# Redesigning a minibinder against a barstar domain protein

Our target was a barstar (barnase inhibitor) domain-containing protein from Actinomycetes.

Target sequence: MTQLEFWPDYGAGPLWTEDGKAADLAVLGLPDRLVERLAVWNGQYAEEKVPLPGSGDAEWLREGVALLRRTREALGSSFQIVVTEPWWDEDPI

Starting binder: NNSHSVLTEREKKDIWVAARAALVRRLQRGEIDTYEEMRDAAYAFAREDLGLSDDEIEQVADMIDFRMAELWEVWLGLQ

Every structure and every change in binding described here was predicted by computation, not measured.

## W16N

We began with W16N, in binder helix 1, which was predicted to be an affinity-reducing change. The binder's Trp16 had rested against target Glu47 and hydrogen-bonded to it. The mutant could not be placed reliably on the target, so we could only infer that the small asparagine was a poor replacement for the indole ring. The starting design remained our baseline.

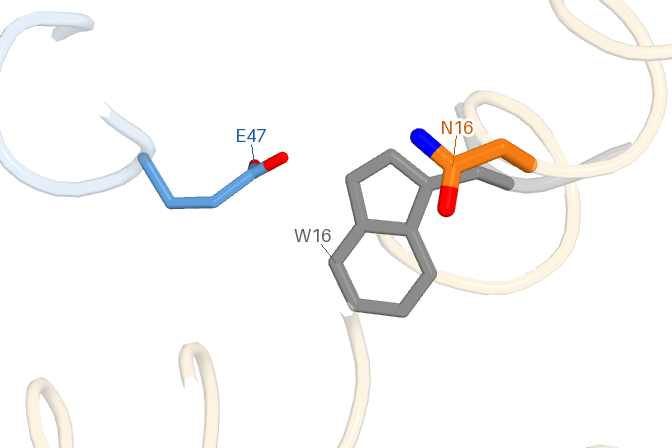
W16N beside target Glu47, with the old side chain in gray, the new one in orange and the target in blue. Only one of the repeated predictions is pictured each time, with dashes for its possible hydrogen bonds; the text goes by what most predictions agree on, which may be fewer bonds.

## K13H

K13H, also in helix 1, greatly improved predicted binding. Lysine had touched target Trp7, formed a salt bridge with Asp9 and hydrogen-bonded to the backbone of Pro8. Histidine kept Trp7 but traded the others for packing and a hydrogen bond with target Thr84. Perhaps its compact ring fitted this spot better than a flexible chain, although several contacts shifted elsewhere too. This mutant became the baseline.

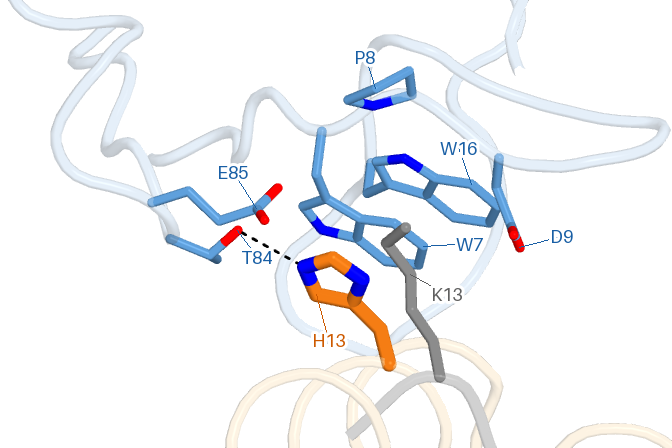
K13H among target Trp7, Pro8, Asp9 and Thr84.

## D14H

One residue along, the D14H mutant seemed in the models to bind more strongly than the baseline. The aspartate had no stable partner, whereas histidine hydrogen-bonded to target Glu5 and leaned on Thr84. Offering a hydrogen-bond donor to a carboxylate, in place of another negative charge, plausibly helped. We carried D14H forward with K13H.

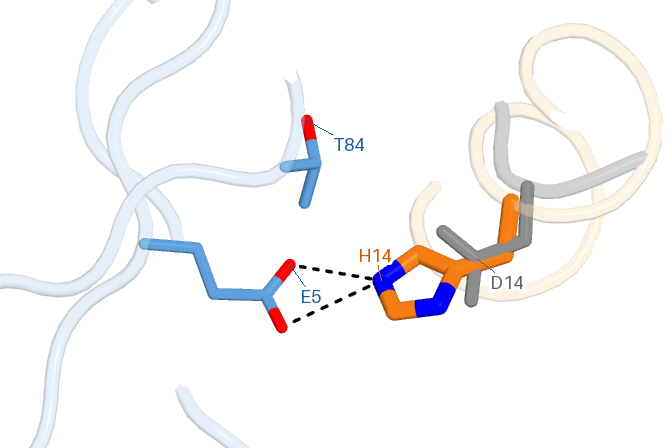
D14H with target Glu5 and Thr84.

## R67Y

There was reason to expect that R67Y, in helix 3, made binding much weaker. Arginine had formed a salt bridge with target Asp9. Tyrosine offered a neutral hydrogen bond instead, while lying against target Tyr10 and Glu47, and the binder's Thr8 and Glu9 lost their packing. The ring apparently could not compensate for the charge, and we kept arginine.

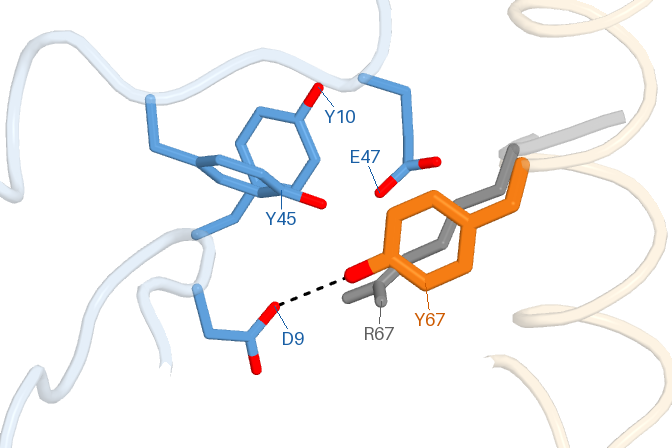
R67Y among target Asp9, Tyr10, Tyr45 and Glu47.

## E70P

For E70P, a turn further along helix 3, binding probably improved, according to the predictions. Glutamate had hydrogen-bonded to target Tyr10 and the backbone of Glu47. Proline gave up those bonds and nestled against target Glu47 and Glu48, while binder Arg67 gained a hydrogen bond to target Tyr45.

You might have distrusted proline in a helix, since it lacks a backbone amide hydrogen. Here, close packing and the removal of an acid from acidic surroundings may have outweighed that cost. E70P joined the baseline.

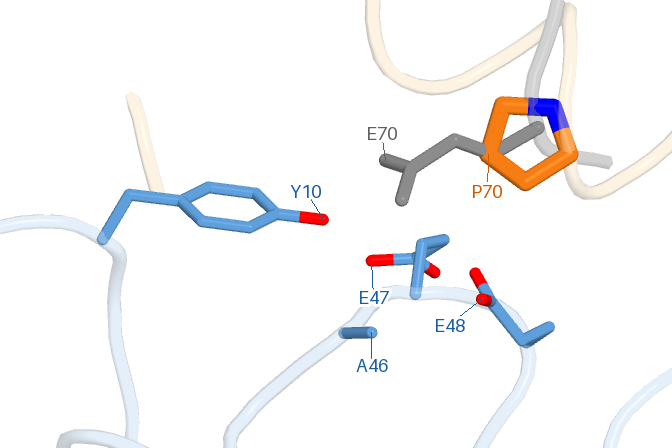
E70P near target Tyr10, Glu47 and Glu48.

## R10F

Back in helix 1, R10F was computed to be a strongly affinity-reducing change. Phenylalanine still touched target Glu5 and Gly20, and even added Trp7, but it could not reproduce arginine's salt bridge to Glu5. The binder's His13 and Trp16 also lost packing. Charge pairing seemed to matter more here than aromatic surface, so arginine stayed.

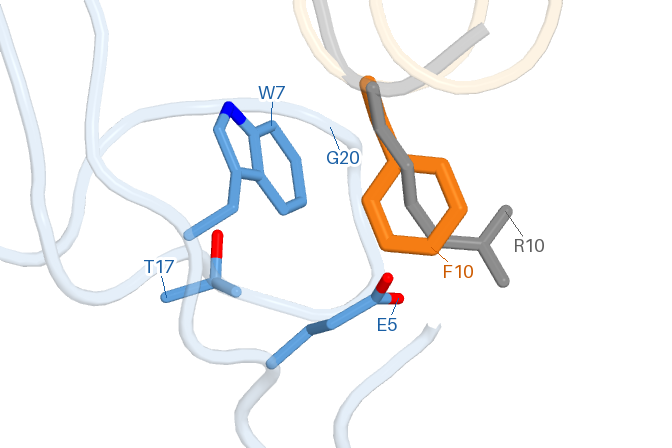
R10F with target Glu5, Trp7, Thr17 and Gly20.

## F66Y

F66Y, in helix 3, had essentially no effect on predicted binding. Either ring lay against target Tyr10, and the added hydroxyl found no partner on the target. Binder Arg67 lost its hydrogen bond to target Tyr45 at no evident cost. We kept phenylalanine.

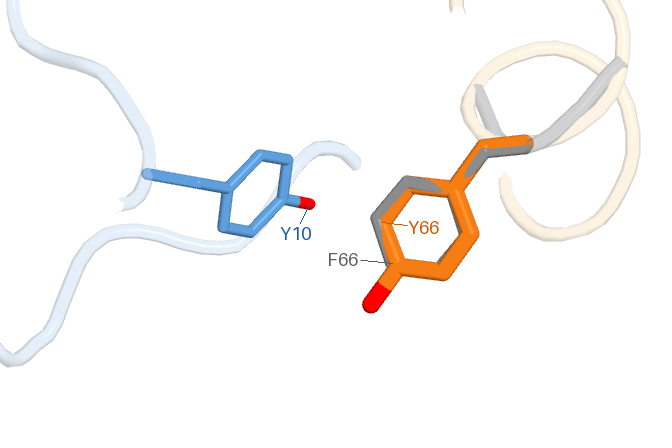
F66Y beside target Tyr10.

## E9P

The E9P mutant, altered at the start of helix 1, appeared in the models to bind about as strongly as the baseline. Proline preserved the contact with the target's Trp16 and removed a negative charge near target Asp9. That repulsion may have mattered little, and the substitution was not adopted.

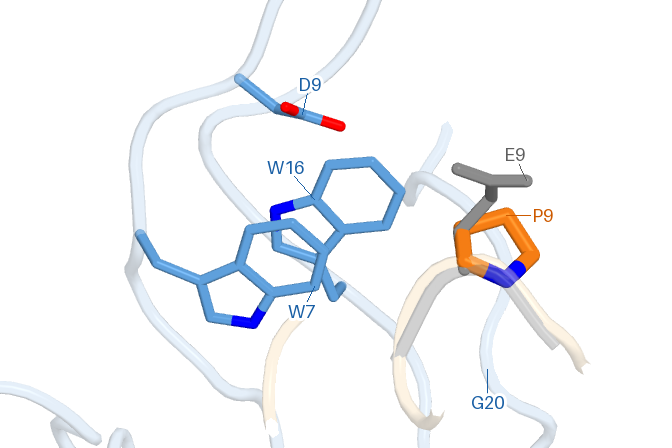
E9P near target Trp7, Asp9, Trp16 and Gly20.

## P70N

Returning to helix 3, we had computed grounds to expect weaker binding from P70N. Asparagine touched target Glu47 but lost proline's contact with Glu48, and the binder's Trp16 and Arg20 both let go of target Glu47. Since asparagine is also uncharged, proline's shape probably contributed something beyond removing an acid. Proline stayed.

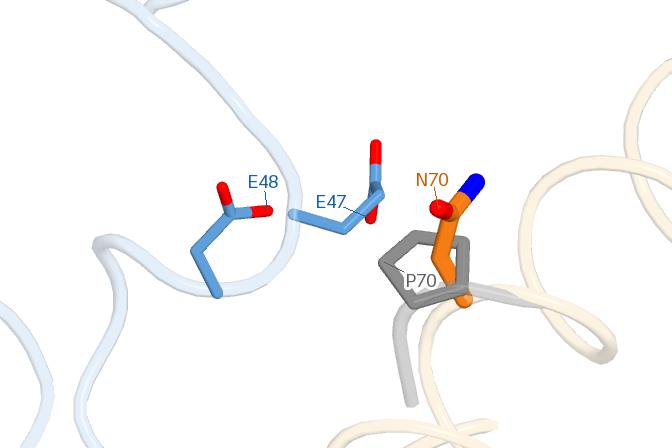
P70N with target Glu47 and Glu48.

## E56H

For E56H, predicted binding persisted more or less unchanged. Neither glutamate nor histidine made lasting contact with the target from this part of helix 3, which probably explained the indifference. The baseline stood.

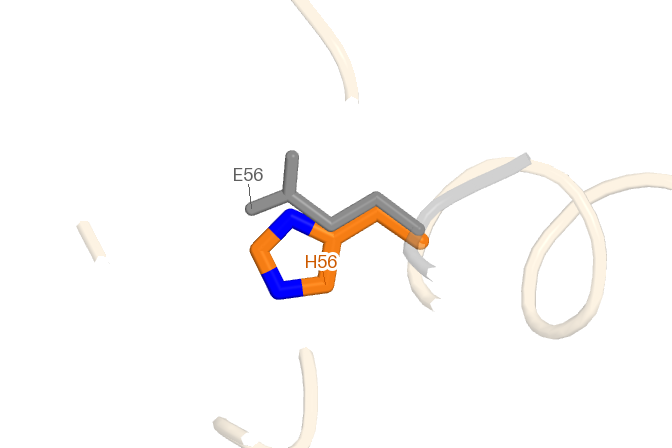
E56H, with no target residue near enough to be drawn.

## V24M

V24M, in helix 1, was modelled as an affinity-neutral change. Both side chains met the target's hydrophobic Leu52 and Pro53, and only some packing shifted elsewhere. Valine apparently covered this patch well enough, and we retained it.

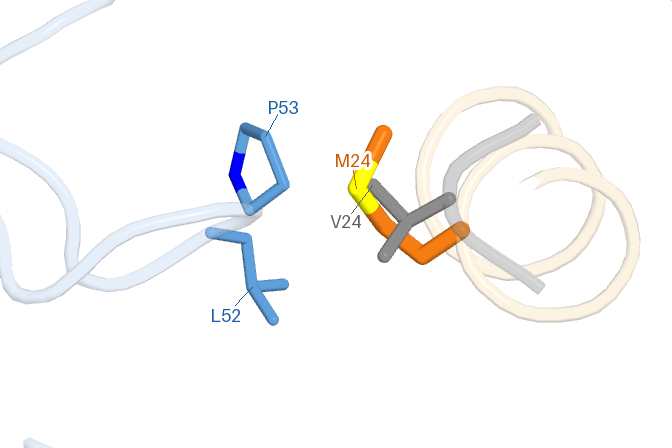
V24M beside target Leu52 and Pro53.

## R20V

R20V, a turn earlier in helix 1, sharply weakened predicted binding. Arginine had formed salt bridges with target Glu47 and Glu85 while resting against Trp87. Valine lost all of these and touched only target Leu52. A short, neutral side chain seemed ill suited to spanning these acids, so we set it aside.

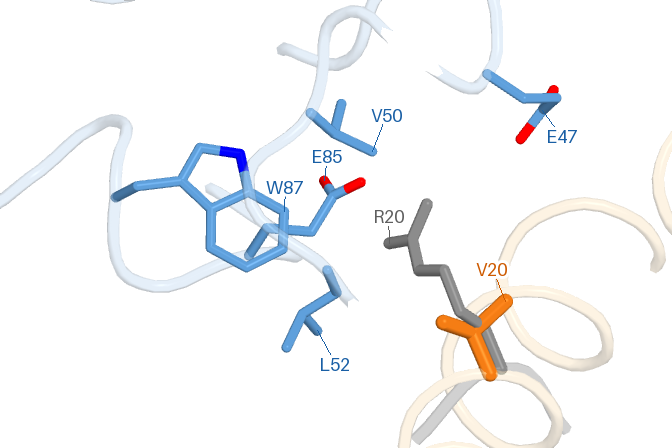
R20V among target Glu47, Leu52, Glu85 and Trp87.

## R20K

At the same position, the R20K mutant seemed, by prediction, to bind less strongly than the baseline. Lysine kept the salt bridge to target Glu47 and added packing and a backbone hydrogen bond at Leu52, but it lost Glu85 and Trp87. The setback was smaller than with valine, suggesting that charge did part of the job and arginine's broad guanidinium group did more. We kept arginine.

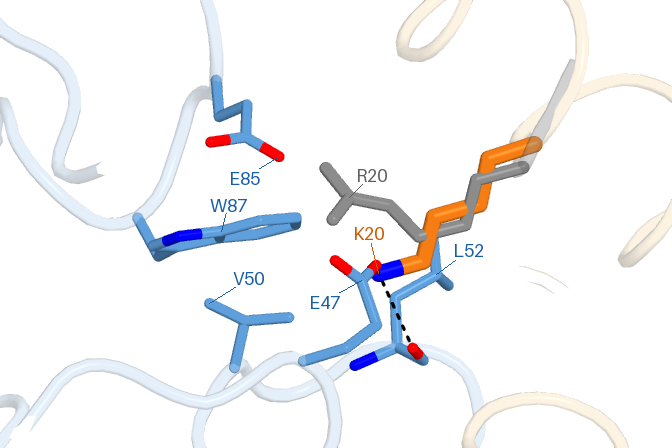
R20K among target Glu47, Leu52, Glu85 and Trp87.

## D55S

D55S, in helix 3, was expected from the calculations to make binding neither stronger nor weaker. Neither aspartate nor serine engaged the target consistently, so removing an acid here presumably relieved no clash. We did not carry it forward.

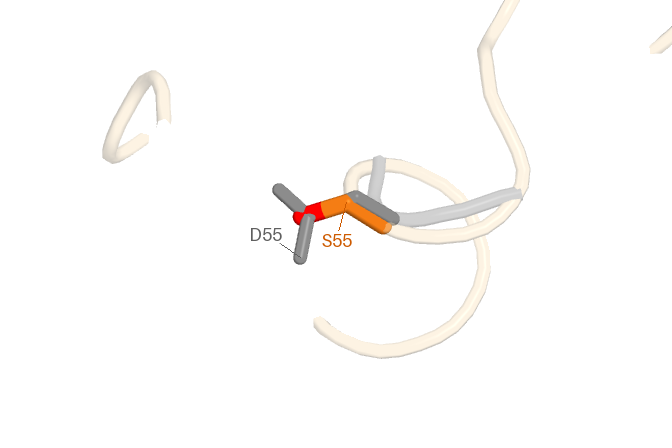
D55S, with no target residue close enough to show.

## R67T

For R67T, in helix 3, modelled binding deteriorated severely. Threonine retained only the contact with target Glu47, losing the salt bridge to Asp9, the hydrogen bond to Tyr45 and the packing against Tyr10. Together with the tyrosine mutant, this pointed to a need for a long, positively charged side chain. Arginine remained.

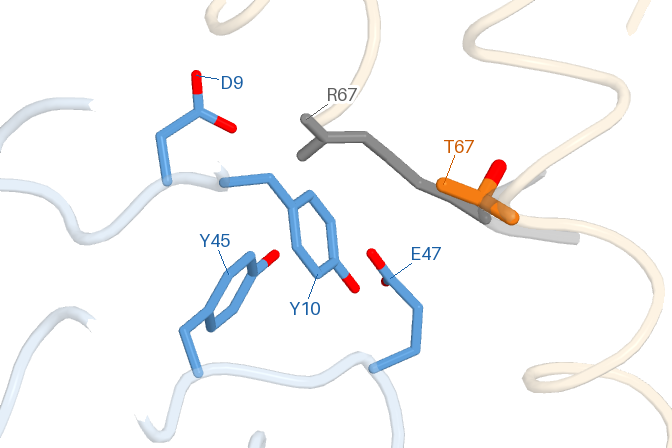
R67T among target Asp9, Tyr10, Tyr45 and Glu47.

## E9Q

E9Q, at the start of helix 1, came out as affinity-neutral in the predictions. Like proline, glutamine stayed against the target's Trp16 and removed the charge near target Asp9, again suggesting that this repulsion was unimportant. We left glutamate in place.

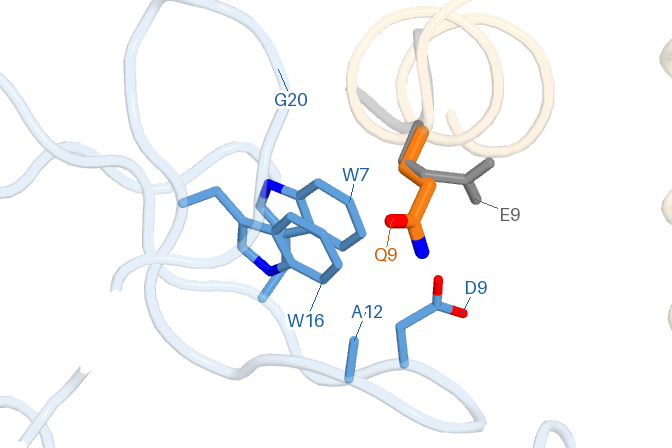
E9Q near target Trp7, Asp9, Ala12 and Trp16.

## H14R

The H14R mutant appeared to match the baseline in predicted binding strength. At this helix 1 position, arginine turned histidine's hydrogen bond with target Glu5 into a salt bridge but lost the contact with Thr84. The gain and loss may have cancelled, or either way of engaging Glu5 may have sufficed. Histidine stayed.

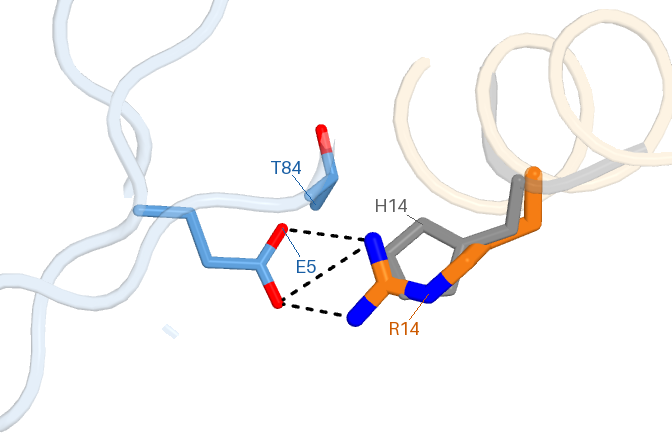
H14R with target Glu5 and Thr84.

## Q28R

There was reason to expect that Q28R, further along helix 1, left binding about where it was. Glutamine had no regular partner, and arginine reached the backbone of target Pro53 with a hydrogen bond. The contacts did not explain why this brought no benefit, and we kept glutamine.

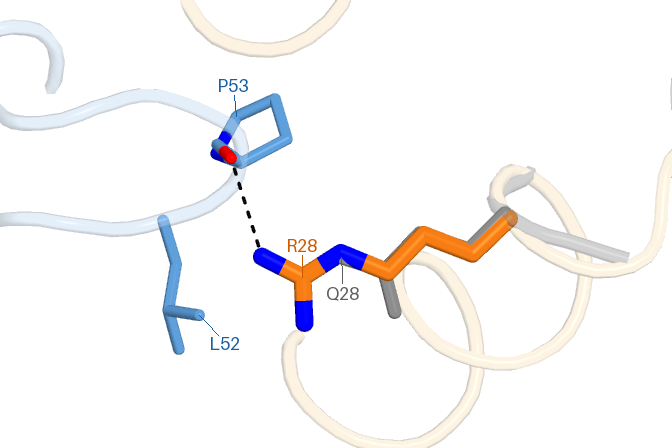
Q28R beside target Leu52 and Pro53.

## K13H+D14H+E70P

Our best design was K13H+D14H+E70P, with a confidently modelled interface and far better predicted binding than the starting binder.

Final sequence: NNSHSVLTEREKHHIWVAARAALVRRLQRGEIDTYEEMRDAAYAFAREDLGLSDDEIEQVADMIDFRMAPLWEVWLGLQ

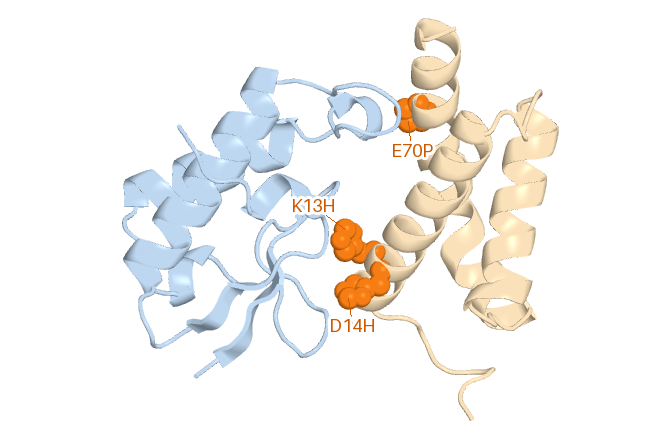
The whole final complex, with the target in pale blue, the binder in pale orange and the side chains of K13H+D14H+E70P as orange spheres.

So what did this target want? Above all, the predictions favored arginines facing its acids: binder Arg10 at target Glu5, binder Arg20 between target Glu47 and Glu85, and binder Arg67 at target Asp9. They also favored histidine at binder position 13, against target Trp7 and Thr84, and histidine or arginine at position 14 to engage target Glu5. Around target Glu47, they preferred tryptophan at binder position 16 and proline at 70.

Nonpolar contacts completed the modelled interface. Either aromatic ring tried at binder position 66 suited target Tyr10, and valine or methionine at 24 suited target Leu52 and Pro53. The binder's Leu71, Val74, Trp75 and Leu78 also gathered around target Pro53, though they were never varied.

The predictions argued against neutral replacements for those arginines, against even lysine at binder position 20, and against asparagine at 16 or 70. The substitutions tried at binder positions 9, 28, 55 and 56 made little difference, so making the binder less negative was not enough in itself. The predictions favored side chains whose shape and charge fitted a specific partner on the target.